Scientist: How does a nanobody grip a surface where acidic side chains lie among hydrophobic ones, along strands and the turns between them? That is the problem posed by this site on the copper chaperone PCu(A)C from Ahrensia marina.

The target sequence: MSVAEDMIQSGRVQVQSSWARASVGTMRPTAAYMTLQNTGDQPIVVSAIESEISGKISMHQTVVNAEGISTMRPLKSIDLAPGEKFEFAPGNHHIMIMELKKALVKDKKFSLKLVFEDKSEKIVEVPVLGMGARSLGEK

The starting nanobody: QVQLQESGGGLVQPGGSLRLSCAASGSIASARAVGWYRQAPGKQREPVAISFSNGNPWYAEPVKGRFTISRDNAQNKVYLQMNSLKPEDTAVYYCWLRGSIPGEESWGQGTQVTVSS

Structure prediction before any mutation:
């Protein structure tokens, strides 16, 4: 039994299918994607995502209004009930990576840090795919 | 705001079964999660079973193999089949829904389940 992991929020999250699009230099934003799952029996709250390669990272949700028009809405946090999955995927939710300190290059990797409400942290290794990628299987 | 109403609670002997129902005033198909929590006397409310719009349902360890959550998206109902009931299952059971907007939750008023010989 991993009691220490059960006591902190970062120990209750599993991350799957992480990837990001390569960037055009450092001046334009790019996006990252992953699936989060709360594997514990207590709630978790992801309050921020950070990285040493970026000055600004934000989370966004695609929302369809009553007129059928899709818009993007910033998310301050993601809360997950026990067992709940949350998917960042193209056309749905995404992690916008802005103010890059160096370009994200295809076939390289970088780290994202998930920051939880209880201040615990989880490092996610993120492979970089091509600029036009739409899923982890594309190159 | 979605309204939730539970039914099906009652008194049952150990080893017995009950089926709880929850009627929702709005779409459960568009919700991120629907499910059941319970609160025993003197204890904090705890999750029991959660059905997600994607993926397999989640069950709390004490109820695994005995309880089954299901839903009817067309009729906006959520069910909890409770088998092999134990005195430790005695609690008020609450229907719960998490909407698609972060922070959006709805709770029912609760239905009492009492397991006593």
């Amino acid at each position: 039994m991993s009691v220490a992991e059960d006591m902190i929020q970062s120990g209750r999250v599993q991350v799957q299918s992480s990837w990001a699009r390569a960037s055009v230099g450092t001046m334009r934003p790019t996006a990252a994607y992953m699936t989060l799952q709360n594997t514990g029996d207590q709630p978790i709250v992801v309050s921020a995502i950070e990285s040493e390669i970026s000055g600004k990272i934000s989370m966004h949700q695609t929302v369809v209004n009553a007129e059928g028009i899709s818009t993007m809405r910033p998310l301050k946090s993601i809360d997950l009930a026990p067992g709940e999955k949350f998917e960042f995927a193209p056309g749905n939710h995404h992690i916008m990576i802005m103010e890059l300190k160096k370009a994200l290059v295809k076939d390289k990797k970088f780290s994202l840090k998930l920051v939880f409400e209880d201040k615990s942290e989880k490092i996610v290794e993120v492979p970089v795919l091509g600029m036009g990628a739409r899923s982890l299987g594309e190159k | 705001q979605v309204q939730l109403q539970e039914s099906g609670g009652g008194l049952v002997q150990p080893g017995g079964s009950l089926r709880l129902s929850c009627a929702a005033s709005g779409s459960i198909a568009s919700a991120r999660a629907v499910g059941w929590y319970r609160q025993a006397p003197g204890k904090q409310r705890e999750p029991v079973a959660i059905s997600f719009s994607n993926g397999n349902p989640w069950y709390a360890e004490p109820v695994k193999g005995r309880f089954t959550i299901s839903r009817d998206n067309a009729q906006n109902k959520v069910y909890l089949q409770m088998n092999s009931l134990k005195p430790e299952d005695t609690a008020v059971y609450y229907c719960w829904l998490r909407g698609s907007i972060p922070g959006e939750e709805s709770w029912g008023q609760g239905t009492q389940v009492t397991v006593s010989s």

Colleague: It has to reconcile charge with shape. All structures and binding outcomes here are predictions, with no measured affinities behind them. Numbering runs sequentially along each chain, not by an antibody scheme, and residues are the nanobody's unless assigned to the target.

Scientist: In CDR3, G103 only grazes target D79. What does G103->P do?

Colleague: Computed binding stays about level, so the starting design remains the current lead. Proline brushes target R73 and I101 gains target V63, but W96, R98 and P102 lose contacts. The changes may cancel.

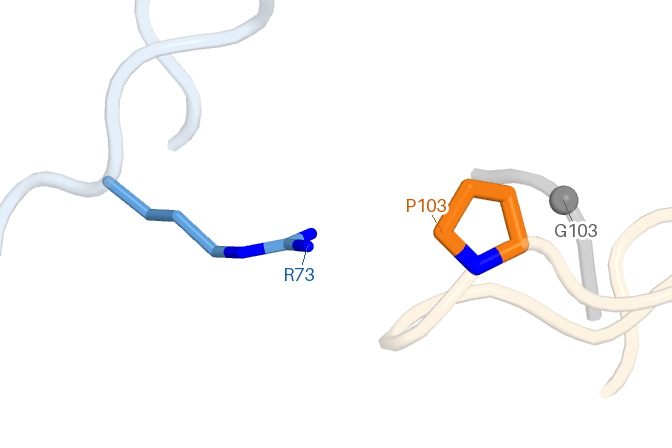
G103->P near target R73, with old side chains gray, new ones orange and target residues blue. Throughout, dashed lines are the polar contacts of just the one model drawn; the text goes by what most predictions agree on, which may be fewer bonds.

Scientist: What about R32->K, F52->H and R98->G? R32 in CDR1 bonds to target D79's backbone and pairs with target E84. F52 in CDR2 rests on target G83 and E84, and R98 in CDR3 salt-bridges both acids.

Colleague: The design is predicted to bind far worse, with no reliable placement. Lost charge pairing or packing could be responsible, but the mutations cannot be separated.

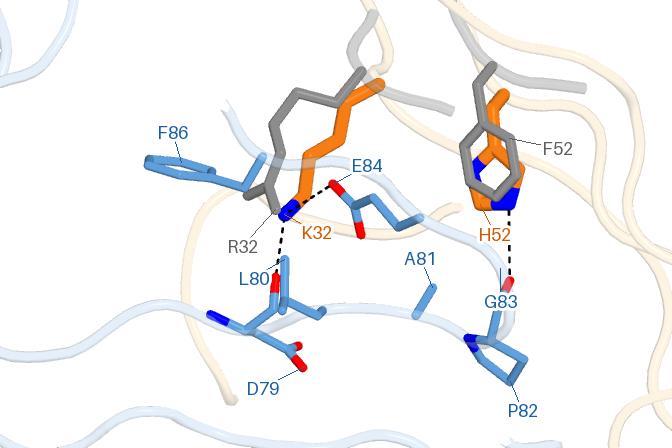
F52->H and R32->K beside target D79, G83 and E84.

Scientist: And R32->N, I50->A and F52->L? I50, in CDR2, skims target A81 and P82.

Colleague: Computed binding falls steeply, and the pose is uncertain. A charge disappears and two hydrophobic side chains shrink, any of which might matter.

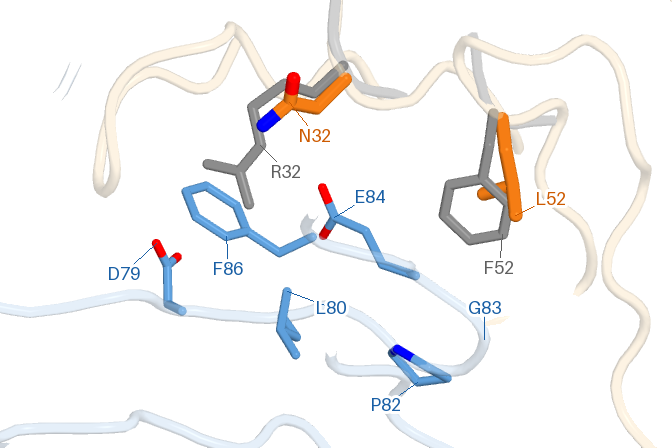
F52->L and R32->N near target D79, G83 and E84.

Scientist: W58 in CDR2 lies against target D41, P82 and G83. How does W58->L fare?

Colleague: By the model, it is much less likely to bind, and no dependable pose emerges. Leucine probably cannot cover those turns as the broad indole ring does.

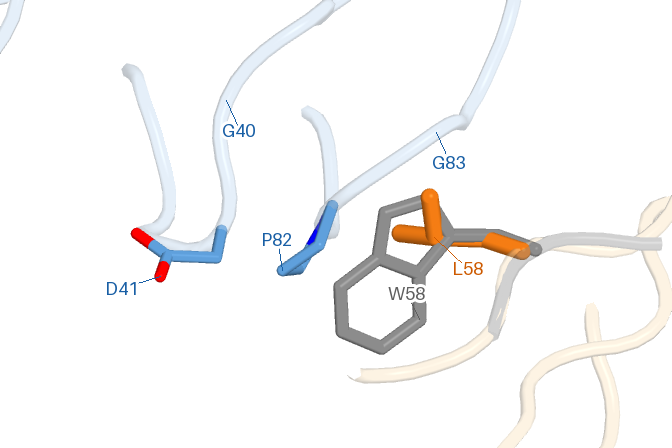
W58->L with target G40, D41, P82 and G83.

Scientist: What if the glycine beside target D79 gets G103->F?

Colleague: Computed binding rises sharply, making this the current lead. F103 packs against target V45, S77, I78 and D79, and its backbone hydrogen-bonds to that aspartate. Burying the ring seems to outweigh losing R98's salt bridge to target E84.

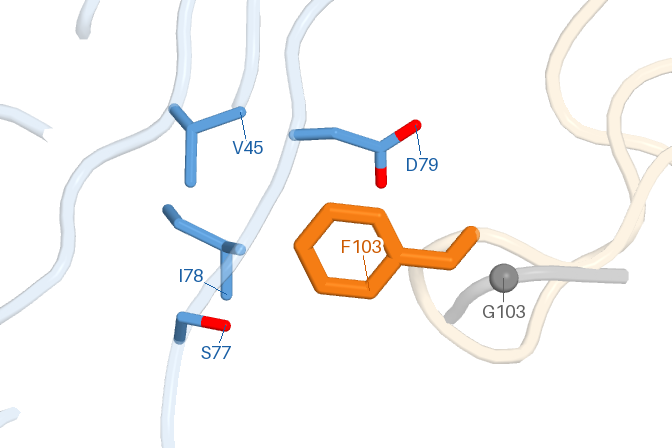
G103->F among target V45, S77, I78 and D79.

Scientist: From there, take R98->Y, S100->K and F103->H. R98 pairs with target D79, S100's backbone bonds to target Q61, and F103 has that new packing.

Colleague: Predicted binding is far worse, without a trustworthy pose. Removing the salt bridge and making the ring polar are both plausible causes.

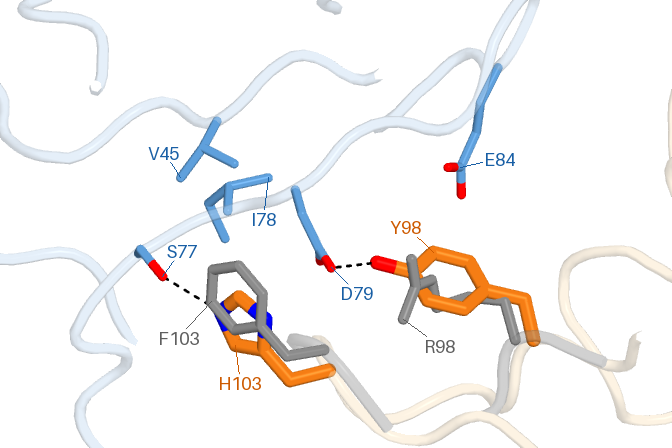
F103->H and R98->Y near target I78, D79 and E84.

Scientist: What of G99->E, S100->T and E105->Q in CDR3? Only S100 has a steady contact, with target Q61.

Colleague: This design is predicted to bind better and becomes the current lead. The pose shifts: T100's backbone bonds to target H93, Q105 bonds to target D79, and E99 has no steady partner. R32 lets go of the target's acids, while P47, W96 and R98 gain contacts. Neutralizing position 105 near an aspartate may help, though no mutation is isolated.

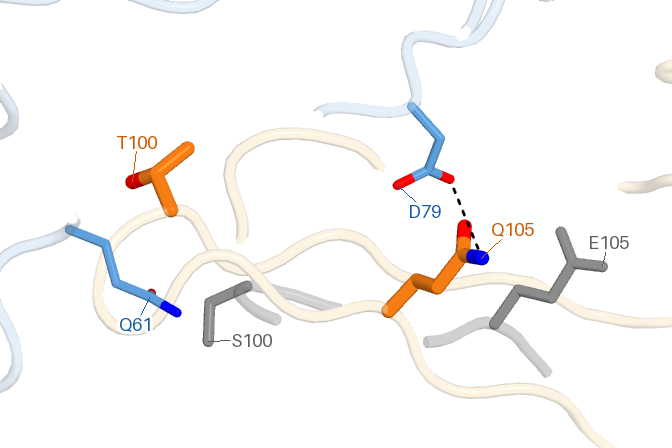
S100->T and E105->Q with target Q61 and D79.

Scientist: F52 still sits on target G83 and E84. What does F52->Y do?

Colleague: It sends computed binding down a long way. Tyrosine moves onto target A81 and P82, and R32 regains the acids, but P47, W58 and W96 lose packing. The hydroxyl apparently fits poorly in the original position.

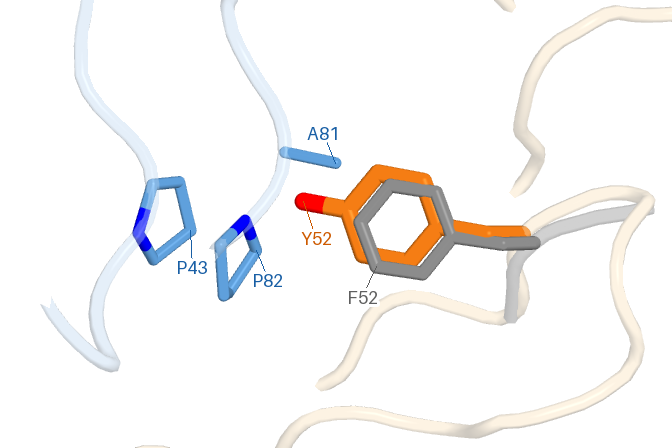
F52->Y beside target P43, A81 and P82.

Scientist: Consider R98->H, F103->Y and E104->P. R98 holds target D79 and E84, and E104 pairs with target R73. F103 now packs on target L75, I78 and F86, its backbone bonded to target Q61.

Colleague: The model finds binding much less likely. In a shifted pose, H98 reaches both acids without salt bridges, Y103 turns to target S77, and P104 has no steady partner. Lost charge pairs and hydrophobic burial probably both contribute.

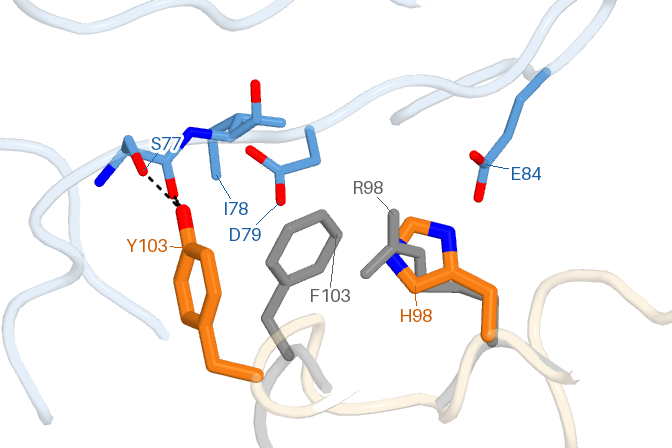
F103->Y and R98->H near target S77, D79 and E84.

Scientist: And I50->L, F52->Y and F103->H, changing the light touch on target A81 and P82 along with both phenylalanines' packing?

Colleague: Computed binding drops heavily, leaving no credible pose. F52->Y was costly alone, so this says little about the others.

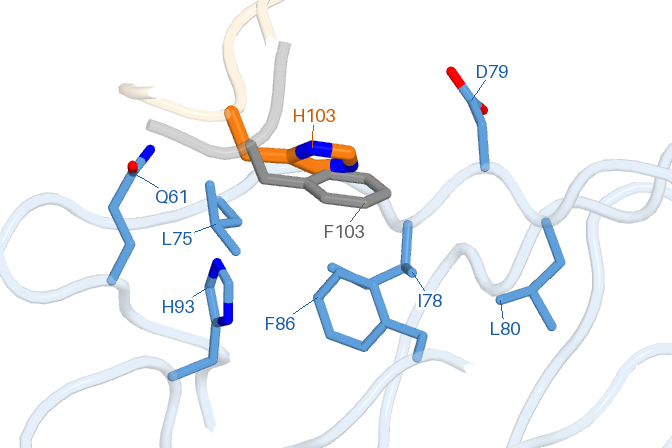
F103->H with target L75, I78 and F86.

Scientist: N54 in CDR2 has no steady target contact. What happens with N54->D?

Colleague: Computed binding goes up, and this becomes the current lead. D54 has no steady contact either, and F103 loses target L75, so the contacts do not explain the gain.

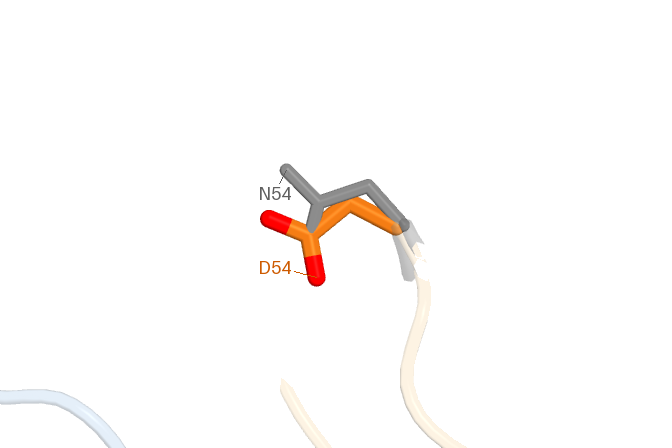
N54->D, with no target residue close enough to draw.

Scientist: How about E99->G, F103->G and Q105->E? E99 has no steady partner, F103 engages target Q61, I78 and F86, and Q105 bonds to target D79.

Colleague: The design is predicted to bind far worse. The pose moves, G103 merely grazes target D79, and E105 puts negative charge beside that acid. Repulsion may compound the lost packing.

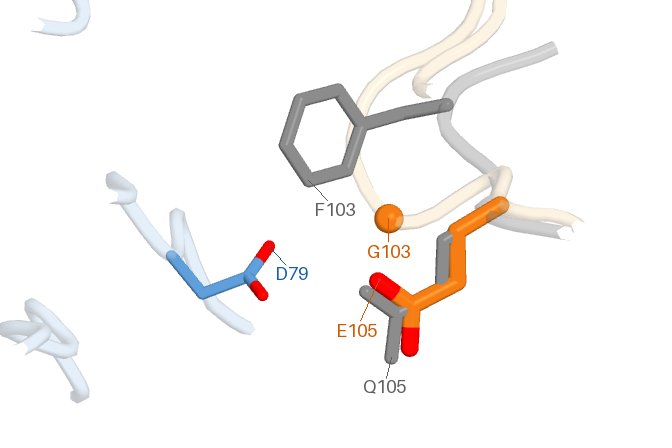
F103->G and Q105->E near target D79.

Scientist: I50 just brushes target A81 and P82. What about I50->T?

Colleague: Binding becomes less likely, by the model. Threonine makes no steady contact, although F103 recovers target L75. Isoleucine may supply useful nonpolar bulk beside that turn.

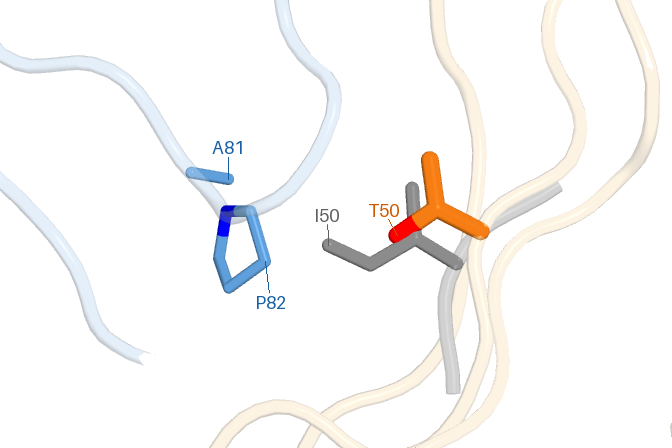
I50->T beside target A81 and P82.

Scientist: And F103->L, replacing the ring against target I78 and F86?

Colleague: Computed binding goes down sharply. Leucine keeps target Q61 and F86 but misses target I78, and the hydrogen bonds from W58 and Q105 disappear. Hydrophobicity alone seems insufficient.

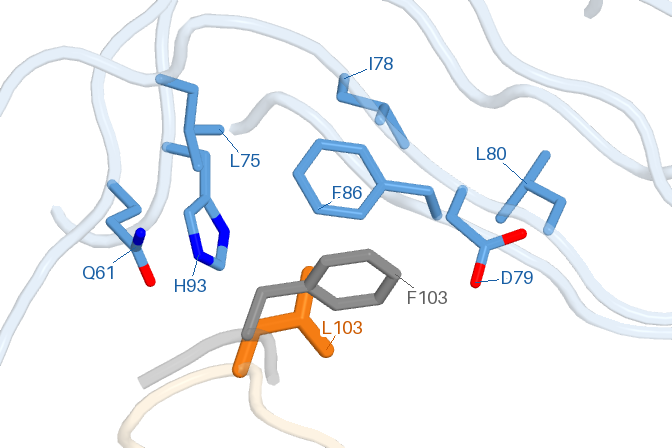
F103->L with target Q61, I78 and F86.

Scientist: Take W58->N, I101->T and F103->M. W58 bonds to target D41 and covers target P82, I101 skims target T62 and V63, and F103 meets target Q61, I78 and F86.

Colleague: Predicted binding is much worse. N58 keeps only target P82, M103 only target F86, and T101 grazes target Q61. E104 and Q105 lose their partners too. Removing both aromatics is a likely cause.

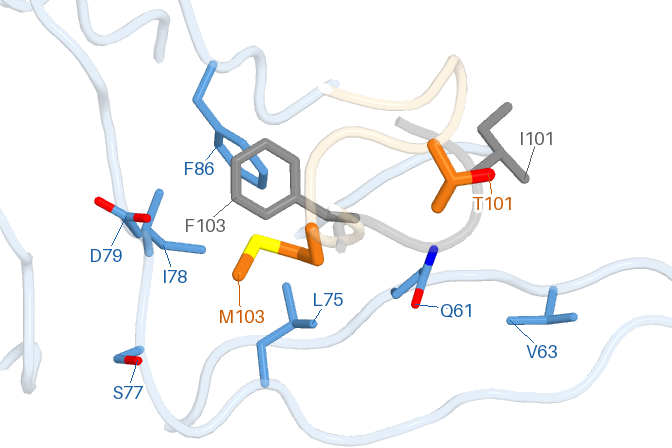
F103->M and I101->T near target Q61, V63 and F86.

Scientist: What does F103->G do alone, taking the ring off target I78 and F86?

Colleague: It is predicted to bind worse. The pose shifts, G103 scarcely reaches target D79, and P102 settles on target L75 and F86. That partial replacement may explain why glycine costs less than leucine. The larger loss when E99->G and Q105->E accompany it suggests that at least one of those also hurts.

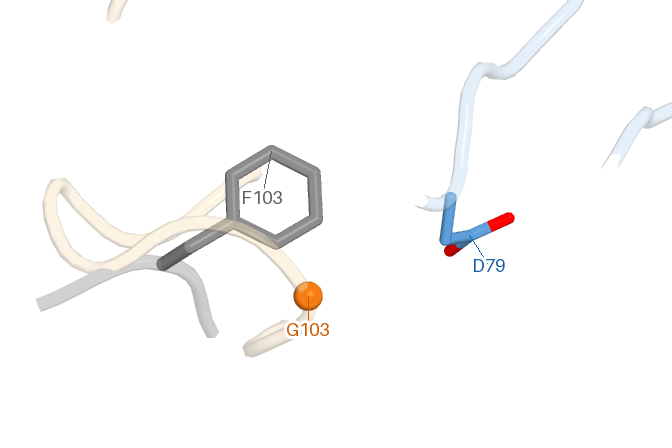
F103->G near target D79.

Scientist: And R98->N, T100->V and P102->A? R98 binds target D79 and E84, T100 brushes target H93, and P102 lightly touches target Q61, V63 and R73.

Colleague: Computed binding plunges, with no convincing pose. Losing arginine's salt bridges is the likeliest reason, though the loop's shape could also change.

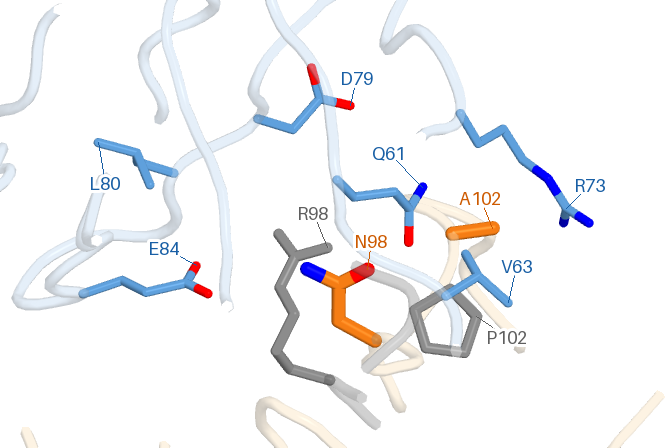
R98->N and P102->A with target R73, D79 and E84.

Scientist: Which design comes out best?

Colleague: The one carrying N54->D, G99->E, S100->T, G103->F and E105->Q. It is predicted to bind far better than the start, with a confidently modelled interface.

Its sequence: QVQLQESGGGLVQPGGSLRLSCAASGSIASARAVGWYRQAPGKQREPVAISFSDGNPWYAEPVKGRFTISRDNAQNKVYLQMNSLKPEDTAVYYCWLRETIPFEQSWGQGTQVTVSS

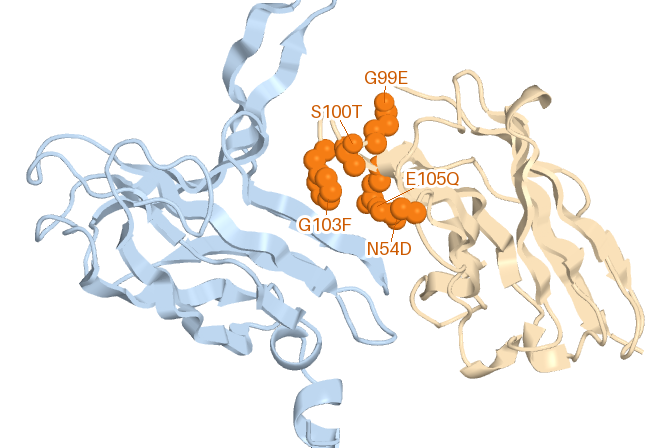
The final complex, target pale blue and nanobody pale orange, with side chains that differ from the start as orange spheres.

Scientist: So what does this target want?

Colleague: The predictions favor well-fitted aromatics: F103 against target I78 and F86, F52 on target G83 and E84, and W58 over target D41 and P82. Framework P47 adds packing on target P43 and P82, W96 covers target A81 and E84, and isoleucine beats threonine at 50.

They also favor matched polar partners: R98 for target D79 and E84, E104 for target R73, and neutral Q105 for target D79, although those positions only changed in combinations. Aspartate at 54 is preferred for reasons that remain unclear. The predictions argue against leucine at 58 or 103, glycine at 103, tyrosine at 52 and, more tentatively, removing R98's charge or placing an acid beside target D79.